Interviewer: The target is a DUF4085 family protein from Betaproteobacteria.

Target sequence: MKFFTLEWWQSGCEAAPEVFARYDAHLSAIQPQLPPALVEFQSAFTLHDSEVKRVFCDFDRKLLVLELDGWDMNLTHPIYYTLTFSGVSVFEQQFPKEREFEAELGDLGYWEFDISAKGTEVRMLFVSSAEFRVVFTDFAFHHVSTEA

Starting minibinder: MSIGSSLLEVLERGTLVMDYPSELPDGETLPQYILSQLADQLDEESAAALQAVVDEYKDDDADIRITWEDDTATITVENDDGDTIVLKFERVN

A model of the two together, with the target as the first chain:
């Protein structure tokens, strides 16, 4: 994580307006280079408080699929997200020994977009202090309301 | 320890699945659960090698990193003392 760091989150989100402003400026600068579906997803949906349920890798197709129990933008109605990353050159899962609050992977708290030498990068930070990192060239998503 | 074939075999099969339940099975830590899921998708020799890593760190907190980069997959396990075990696998094709 470069913007929404674990240290910042553990501090109680000190100077949150400044951190979000710095990220928003970065996002605006890179947005022309982002896959259109990622821009669409970011504008209409959130991964906040989502739980990653399944990670599926297809190494031959360079494909990563994440399935999440997530929420709508108001964090009130459940939505099941299926995120598909194509042209994957890097996928990293990091699980530090110093996990706070949960023994499990836990809720996805923050995610951020970036540009790398091989394409688009997404970084994810979980309440367990775990981090996922994906470098890819294209993105697709599906969502289904899961109201009980 | 370097184990030369296990994750290559997974990459040759073309797929890997990791499930993340809201609650872990009784008595399992997140490291144990992750490594067990990986072992279940490997051939017998590779699974035994990965299980040996799990057994070495079973009572310790450990940093785990699972990396897929191009045709290479790497599992890195590091304990509190900074001792590190790296399992590296490369796709032949």
């Amino acid at each position: 994580m470069k913007f929404f760091t674990l240290e910042w989150w553990q501090s109680g989100c000190e100077a949150a307006p400044e951190v979000f402003a710095r990220y928003d400026a970065h996002l605006s600068a890179i947005q022309p280079q982002l896959p259109p579906a990622l821009v669409e997803f970011q504008s209409a949906f959130t991964l906040h408080d989502s739980e990653v349920k399944r990670v599926f890798c297809d190494f031959d197709r360079k494909l990563l699929v994440l399935e999440l129990d997530g929420w709508d933008m108001n964090l009130t109605h459940p939505i099941y997200y299926t995120l598909t990353f194509s042209g994957v050159s890097v996928f990293e899962q990091q699980f530090p020994k110093e996990r706070e609050f949960e023994a499990e992977l836990g809720d996805l708290g923050y995610w951020e977009f970036d540009i790398s030498a091989k394409g688009t990068e997404v970084r994810m930070l979980f309440v367990s202090s775990a981090e996922f990192r994906v470098v890819f060239t294209d993105f697709a998503f599906h969502h289904v309301s899961t109201e009980a | 320890m370097s184990i030369g074939s296990s994750l290559l075999e997974v990459l040759e099969r073309g797929t890997l699945v990791m499930d993340y339940p809201s609650e872990l099975p009784d008595g399992e830590t997140l490291p144990q659960y992750i490594l067990s899921q990986l072992a279940d998708q490997l051939d017998e020799e590779s699974a035994a090698a990965l299980q040996a890593v799990v057994d070495e760190y079973k009572d310790d907190d450990a940093d785990i990193r699972i990396t897929w980069e191009d045709d290479t997959a790497t599992i890195t396990v590091e304990n509190d003392d900074g001792d590190t075990i790296v399992l590296k696998f490369e796709r032949v094709n």

All structures and binding effects here are computed predictions, not measurements.

What happens when binder Glu12 goes to Gln and Leu30 to His?

Designer: The predicted effect is neutral, so the parent sequence, meaning the best design so far, stays. Position 12 makes no lasting contact either way. Helix residue Leu30 rests against target Phe95, whereas histidine lies along the target's Ala103 to Leu105 loop, apparently an even trade.

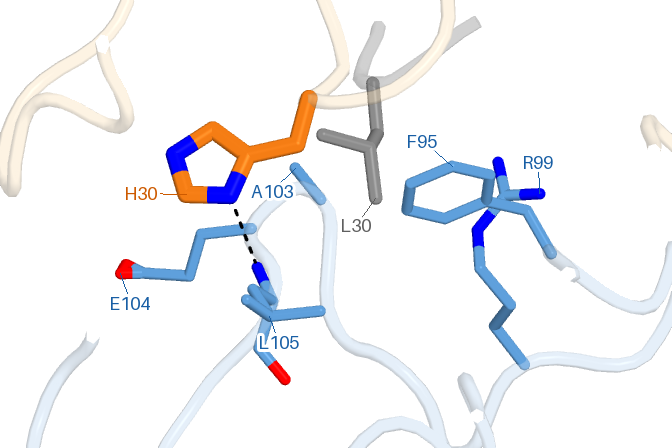
Leu30 to His, with the old side chain gray, the new one orange, and target residues including Phe95 and Leu105 blue. Each close-up shows one of several predicted models, with close polar atoms joined by dashes; the text follows the consensus of the predictions, so the two can differ.

Interviewer: What about Tyr20 to Arg?

Designer: That is predicted to impair binding. Tyrosine nestles among the target's hydrophobic Val52, Val55, Phe95, Leu105 and Phe132. Arginine leaves most of them, forming a salt bridge with target Glu51 close to the like-charged Lys53. The bridge probably cannot repay the lost packing.

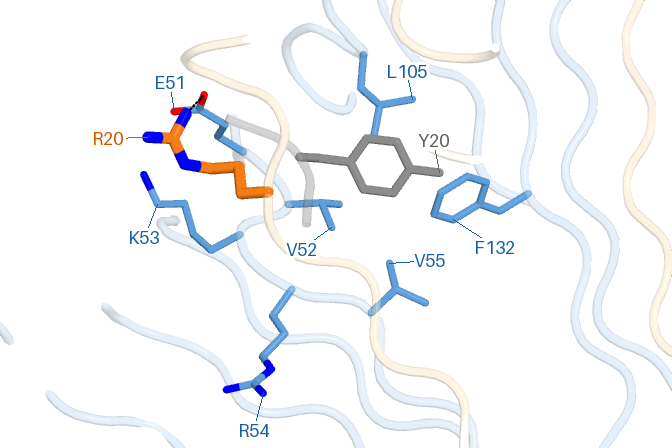
Tyr20 to Arg, with target Glu51, Lys53, Val55 and Phe132.

Interviewer: And Met18 to Tyr with Leu30 to Glu?

Designer: The predicted effect is negative. Tyr18 keeps the backbone bond to target Val55 and adds a hydrogen bond to Gln93, while Glu30 retains target Phe95 and reaches the Ala103 loop. These added contacts don't explain the decline, and neither edit can be singled out.

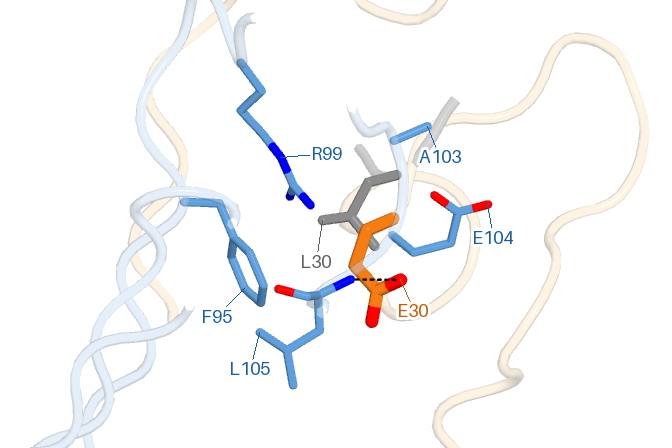
Leu30 to Glu, with target Phe95, Ala103, Glu104 and Leu105.

Interviewer: How does Pro31 to Ile fare?

Designer: Predicted binding is about the same. Proline has no stable partner, and isoleucine meets target Arg99, a flexible, charged side chain that probably offers little hydrophobic shelter.

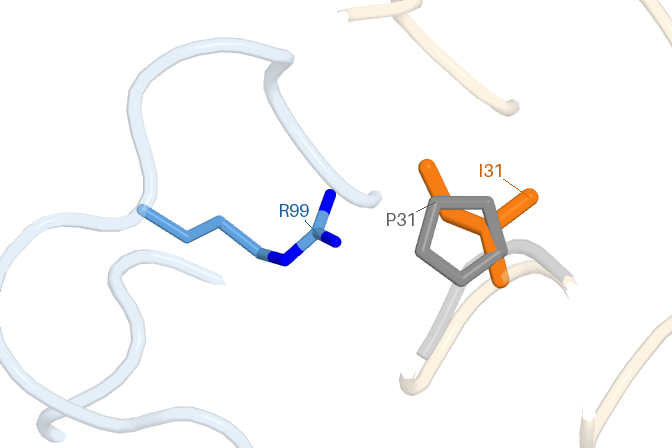
Pro31 to Ile, with target Arg99.

Interviewer: What about Leu30 to Glu with Trp68 to Thr?

Designer: This variant is predicted to impair binding. Glu30 exchanges target Phe95 for a salt bridge with Arg99. Binder Trp68 spans target Cys57, Phe59, Lys62, Val88 and Phe91, while threonine keeps the backbone pairing but packs only against Phe59. Losing the large ring is a plausible cause, though Glu30 may contribute.

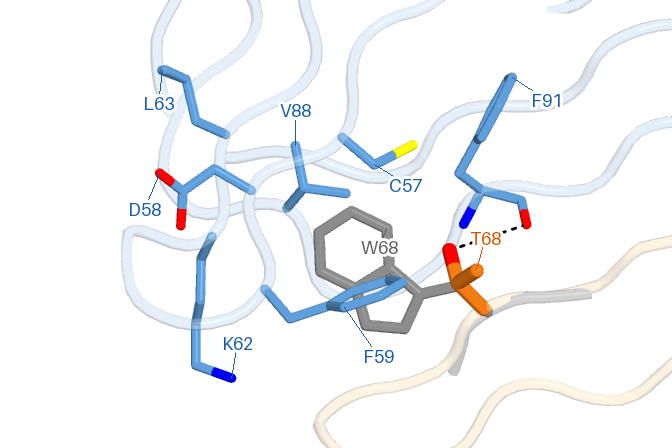
Trp68 to Thr, with target Cys57, Phe59, Val88 and Phe91.

Interviewer: And Tyr20 to Phe with Asp63 to Asn?

Designer: The predicted effect is neutral. Phenylalanine loses the hydrogen bond to target Gln93 but fills the same hydrophobic pocket, suggesting that the ring matters more than the hydroxyl. Asn63 loses some packing but still bonds to the backbone of target Lys97.

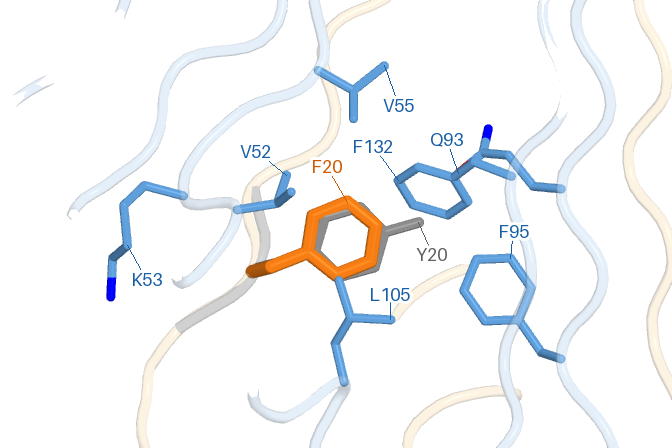
Tyr20 to Phe, with target Val52, Gln93, Phe95 and Phe132.

Interviewer: What do Pro21 to Ala and Ala62 to Val do?

Designer: They leave predicted binding essentially unchanged. Before and after, both loop positions only graze the target, 21 near its Lys53 and Glu104, and 62 around its Lys97.

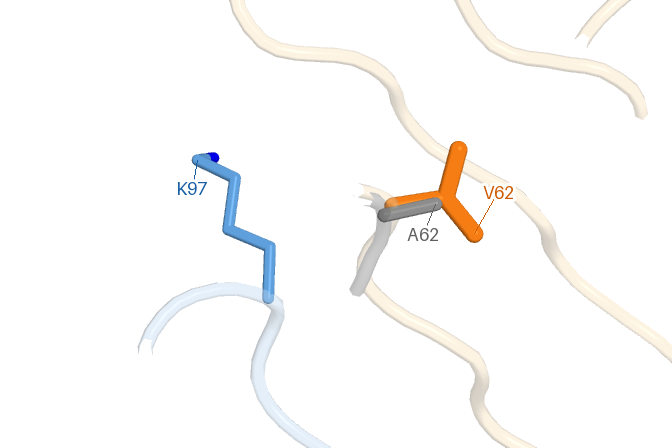
Ala62 to Val, with target Lys97.

Interviewer: How about Leu30 to Trp with Asp80 to Gln?

Designer: No real change in binding is predicted. Tryptophan keeps target Phe95 and covers more of the neighbouring loop, but binder Leu24 releases target Glu104, and Gln80 gives up the salt bridge to target Lys97. Gains and losses may cancel.

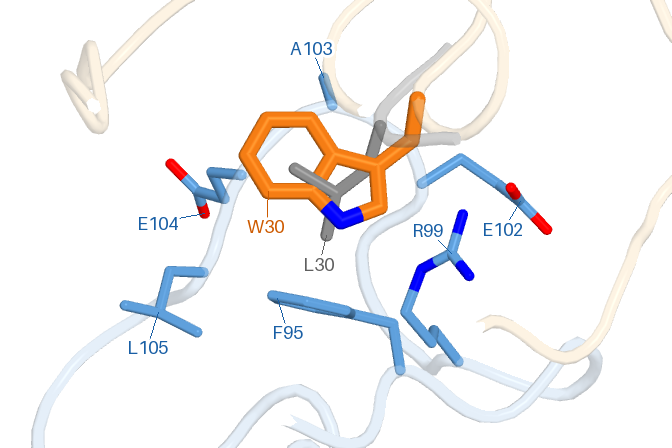
Leu30 to Trp, with target Phe95, Arg99, Glu104 and Leu105.

Interviewer: And Thr15 to Asp?

Designer: Its predicted effect is neutral. Threonine lies against target Phe56 and Asp58, whereas aspartate only skims that strand, so this packing seems dispensable.

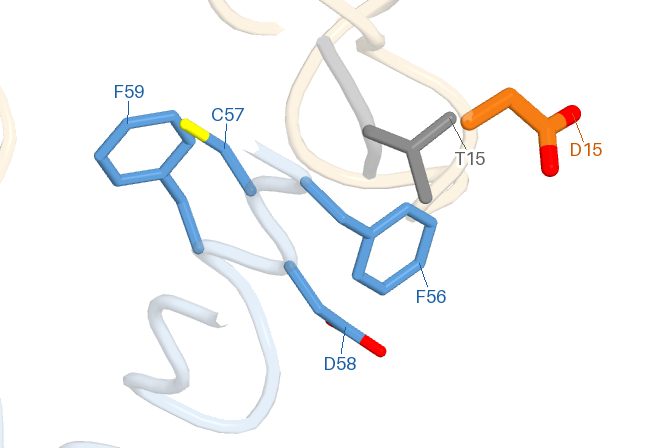
Thr15 to Asp, with target Phe56 through Phe59.

Interviewer: What about Val10 to Tyr?

Designer: This edit is predicted to improve binding, and the variant becomes the parent sequence. Neither residue, on the binder's first strand, makes a persistent contact with the target, so the contacts offer no explanation. An effect on the binder's own fold is one possibility.

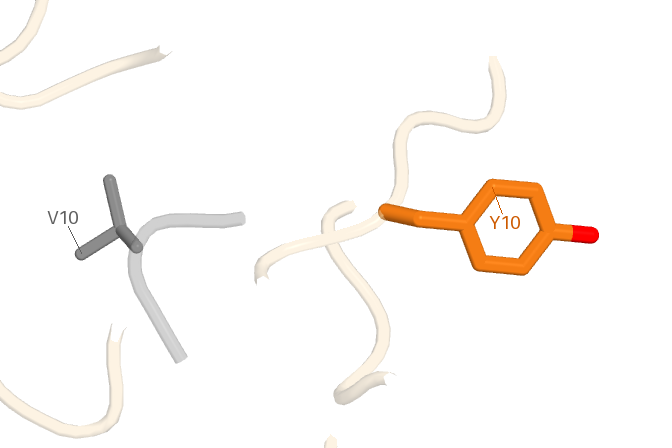
Val10 to Tyr, with the old binder overlaid on the new pose and no target residue near enough to draw.

Interviewer: What comes of Glu23 to Arg with Glu69 to Tyr?

Designer: Together they are predicted to impair binding. Arg23 loses a faint contact with target Glu104. Glu69 sits against target Val90, but tyrosine spreads into the patch used by binder Trp68, which loses target Cys57. The rings may compete, although this variant doesn't separate the edits.

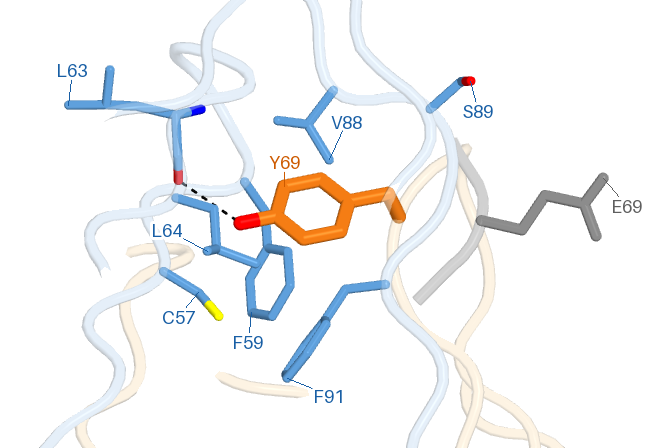
Glu69 to Tyr, with target Cys57, Phe59, Val88 and Phe91.

Interviewer: And Met18 to Phe with Thr29 to Gln?

Designer: Predicted binding holds level. Position 18 keeps its backbone bond while its side chain shifts from target Val55 and Gln93 to Cys57 and Phe91. Gln29 gains a hydrogen bond to target Arg99, but binder Arg65 loses its salt bridge to target Glu92, perhaps offsetting that.

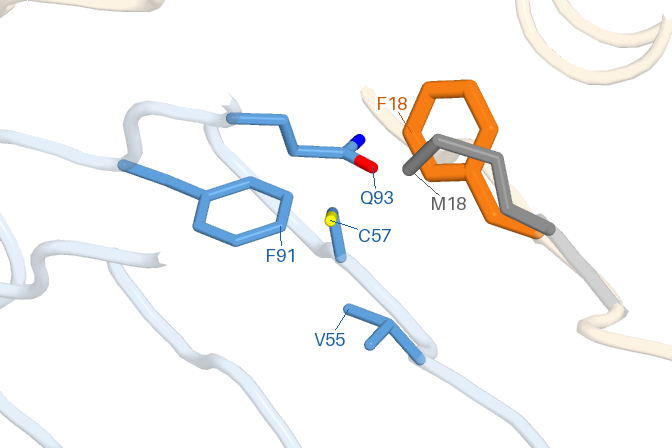
Met18 to Phe, with target Val55, Cys57, Phe91 and Gln93.

Interviewer: How about Val17 to Thr with Ile64 to Val?

Designer: The predicted effect is positive, and both edits join Tyr10 in the parent sequence. Thr17 leaves target Phe56 but stays against Arg54, where a polar side chain may be more comfortable. Val64 retains isoleucine's backbone bond and packing with target Phe95. Binder Tyr20 and Thr67 gain packing against target Arg54 and Glu92 respectively, so the strands may settle better, but neither edit earns the credit alone.

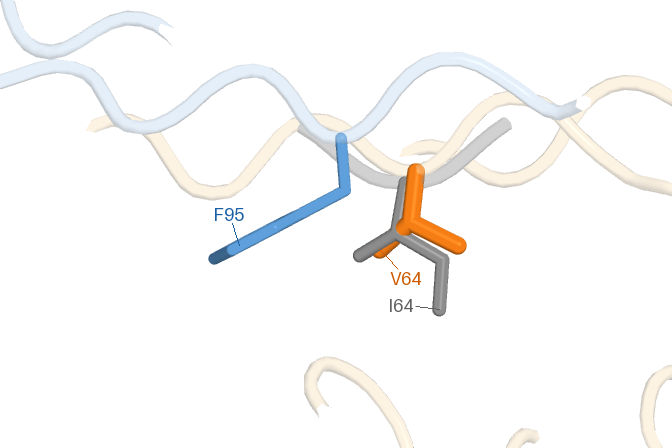
Ile64 to Val, with target Phe95.

Interviewer: What does Gly4 to Thr do?

Designer: It makes little difference to predicted binding. This first-strand position has no lasting hold on the target with either residue.

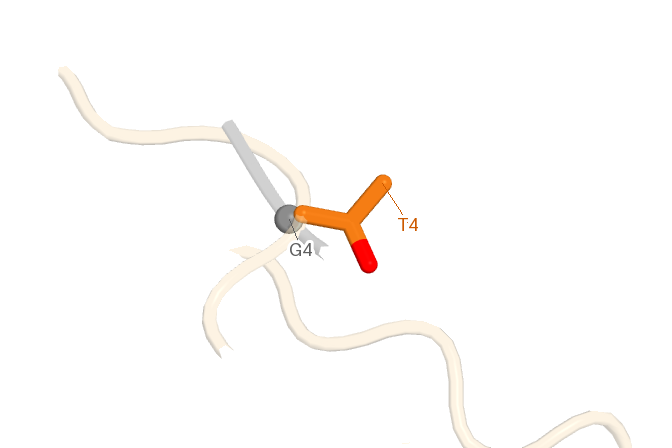
Gly4 to Thr, with no target residue close enough to show.

Interviewer: And Glu9 to Lys with Asp80 to Glu?

Designer: The predicted effect is neutral. Position 9 stays out of the interface, and the longer Glu80 loses the salt bridge to target Lys97. As with Gln80, that bridge appears expendable.

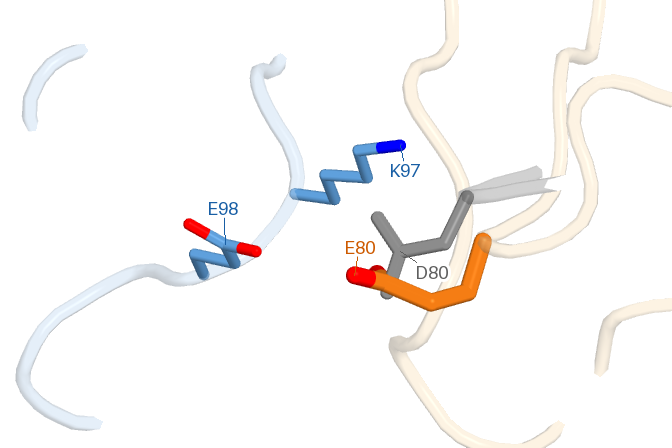
Asp80 to Glu, with target Lys97 and Glu98.

Interviewer: What about Asp19 to Ala with Glu69 to Gly?

Designer: That pair is predicted to impair binding. Ala19 cannot keep the salt bridge to target Arg54, Gly69 loses target Val90, and binder Trp68 slips from target Cys57, Lys62 and Leu63. Glycine may loosen the strand carrying the tryptophan, but either edit could be responsible.

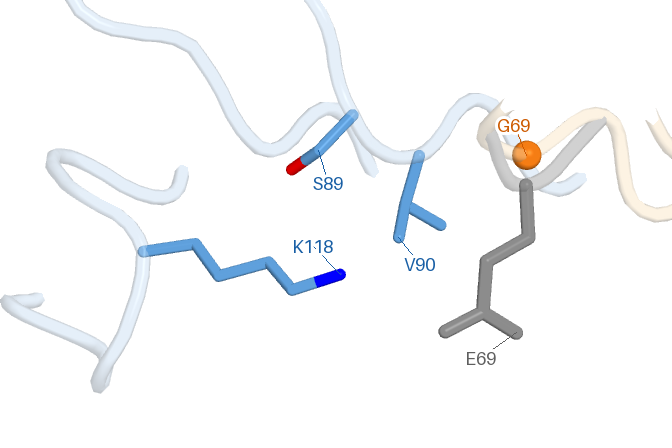
Glu69 to Gly, with target Ser89, Val90 and Lys118.

Interviewer: And Glu23 to Arg by itself?

Designer: Its predicted effect is neutral, so the parent sequence stands. A glancing contact moves from target Glu104 to Ala103, and binder Leu24 lets go of that loop as Thr29 and Leu30 engage it. This points to Tyr69 as the likelier problem in the earlier pair, though the parent sequence has since changed.

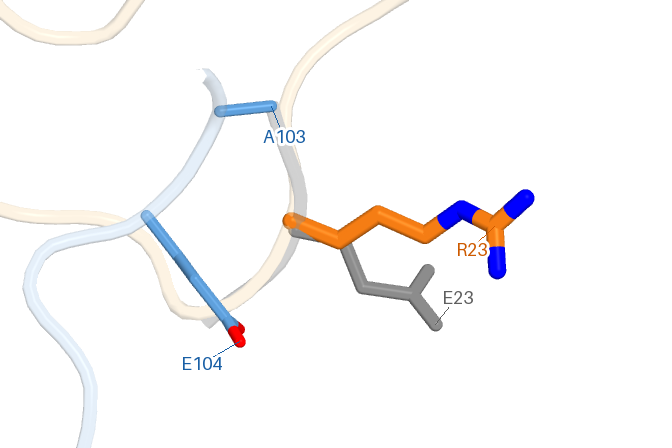
Glu23 to Arg, with target Ala103 and Glu104.

Interviewer: Which design is best overall?

Designer: The one carrying Val10 to Tyr, Val17 to Thr and Ile64 to Val. Its predicted binding is far better than the starting design's, and its interface is modelled with confidence.

Final sequence: MSIGSSLLEYLERGTLTMDYPSELPDGETLPQYILSQLADQLDEESAAALQAVVDEYKDDDADVRITWEDDTATITVENDDGDTIVLKFERVN

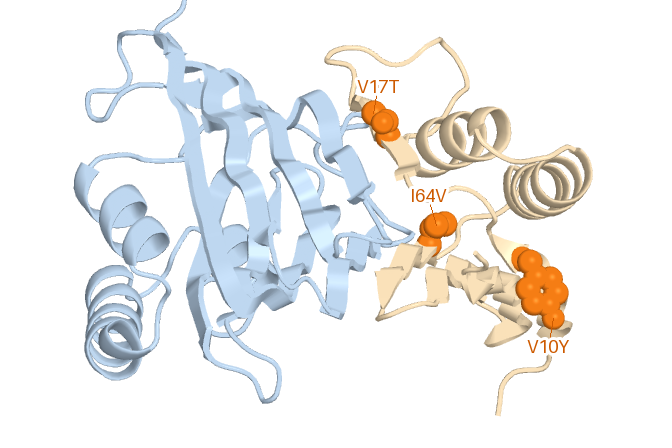
The final complex, with the target pale blue, the binder pale orange and the side chains that differ from the start as orange spheres.

Interviewer: What does this target want from a binder?

Designer: The predictions favor two binder strands pairing backbone to backbone with the target: positions 16, 18 and 20 with its Cys57, Val55 and Lys53, and positions 64, 66 and 68 with its Phe95, Gln93 and Phe91. They favor an aromatic ring at binder position 20 and, judging from paired edits, tryptophan at 68, aspartate at 19 facing target Arg54, and glutamate at 69. Threonine at 17 and the compact valine at 64 are favored together, and tyrosine at 10 helps for reasons the contacts don't reveal.

They argue against arginine at 20 and, less certainly, against glutamate at 30, a small residue at 68, and tyrosine or glycine at 69. Extra contacts with the target's Arg99 to Leu105 loop bring no predicted gain, so the priority is keeping the strands paired and the rings at 20 and 68 in their hydrophobic patches.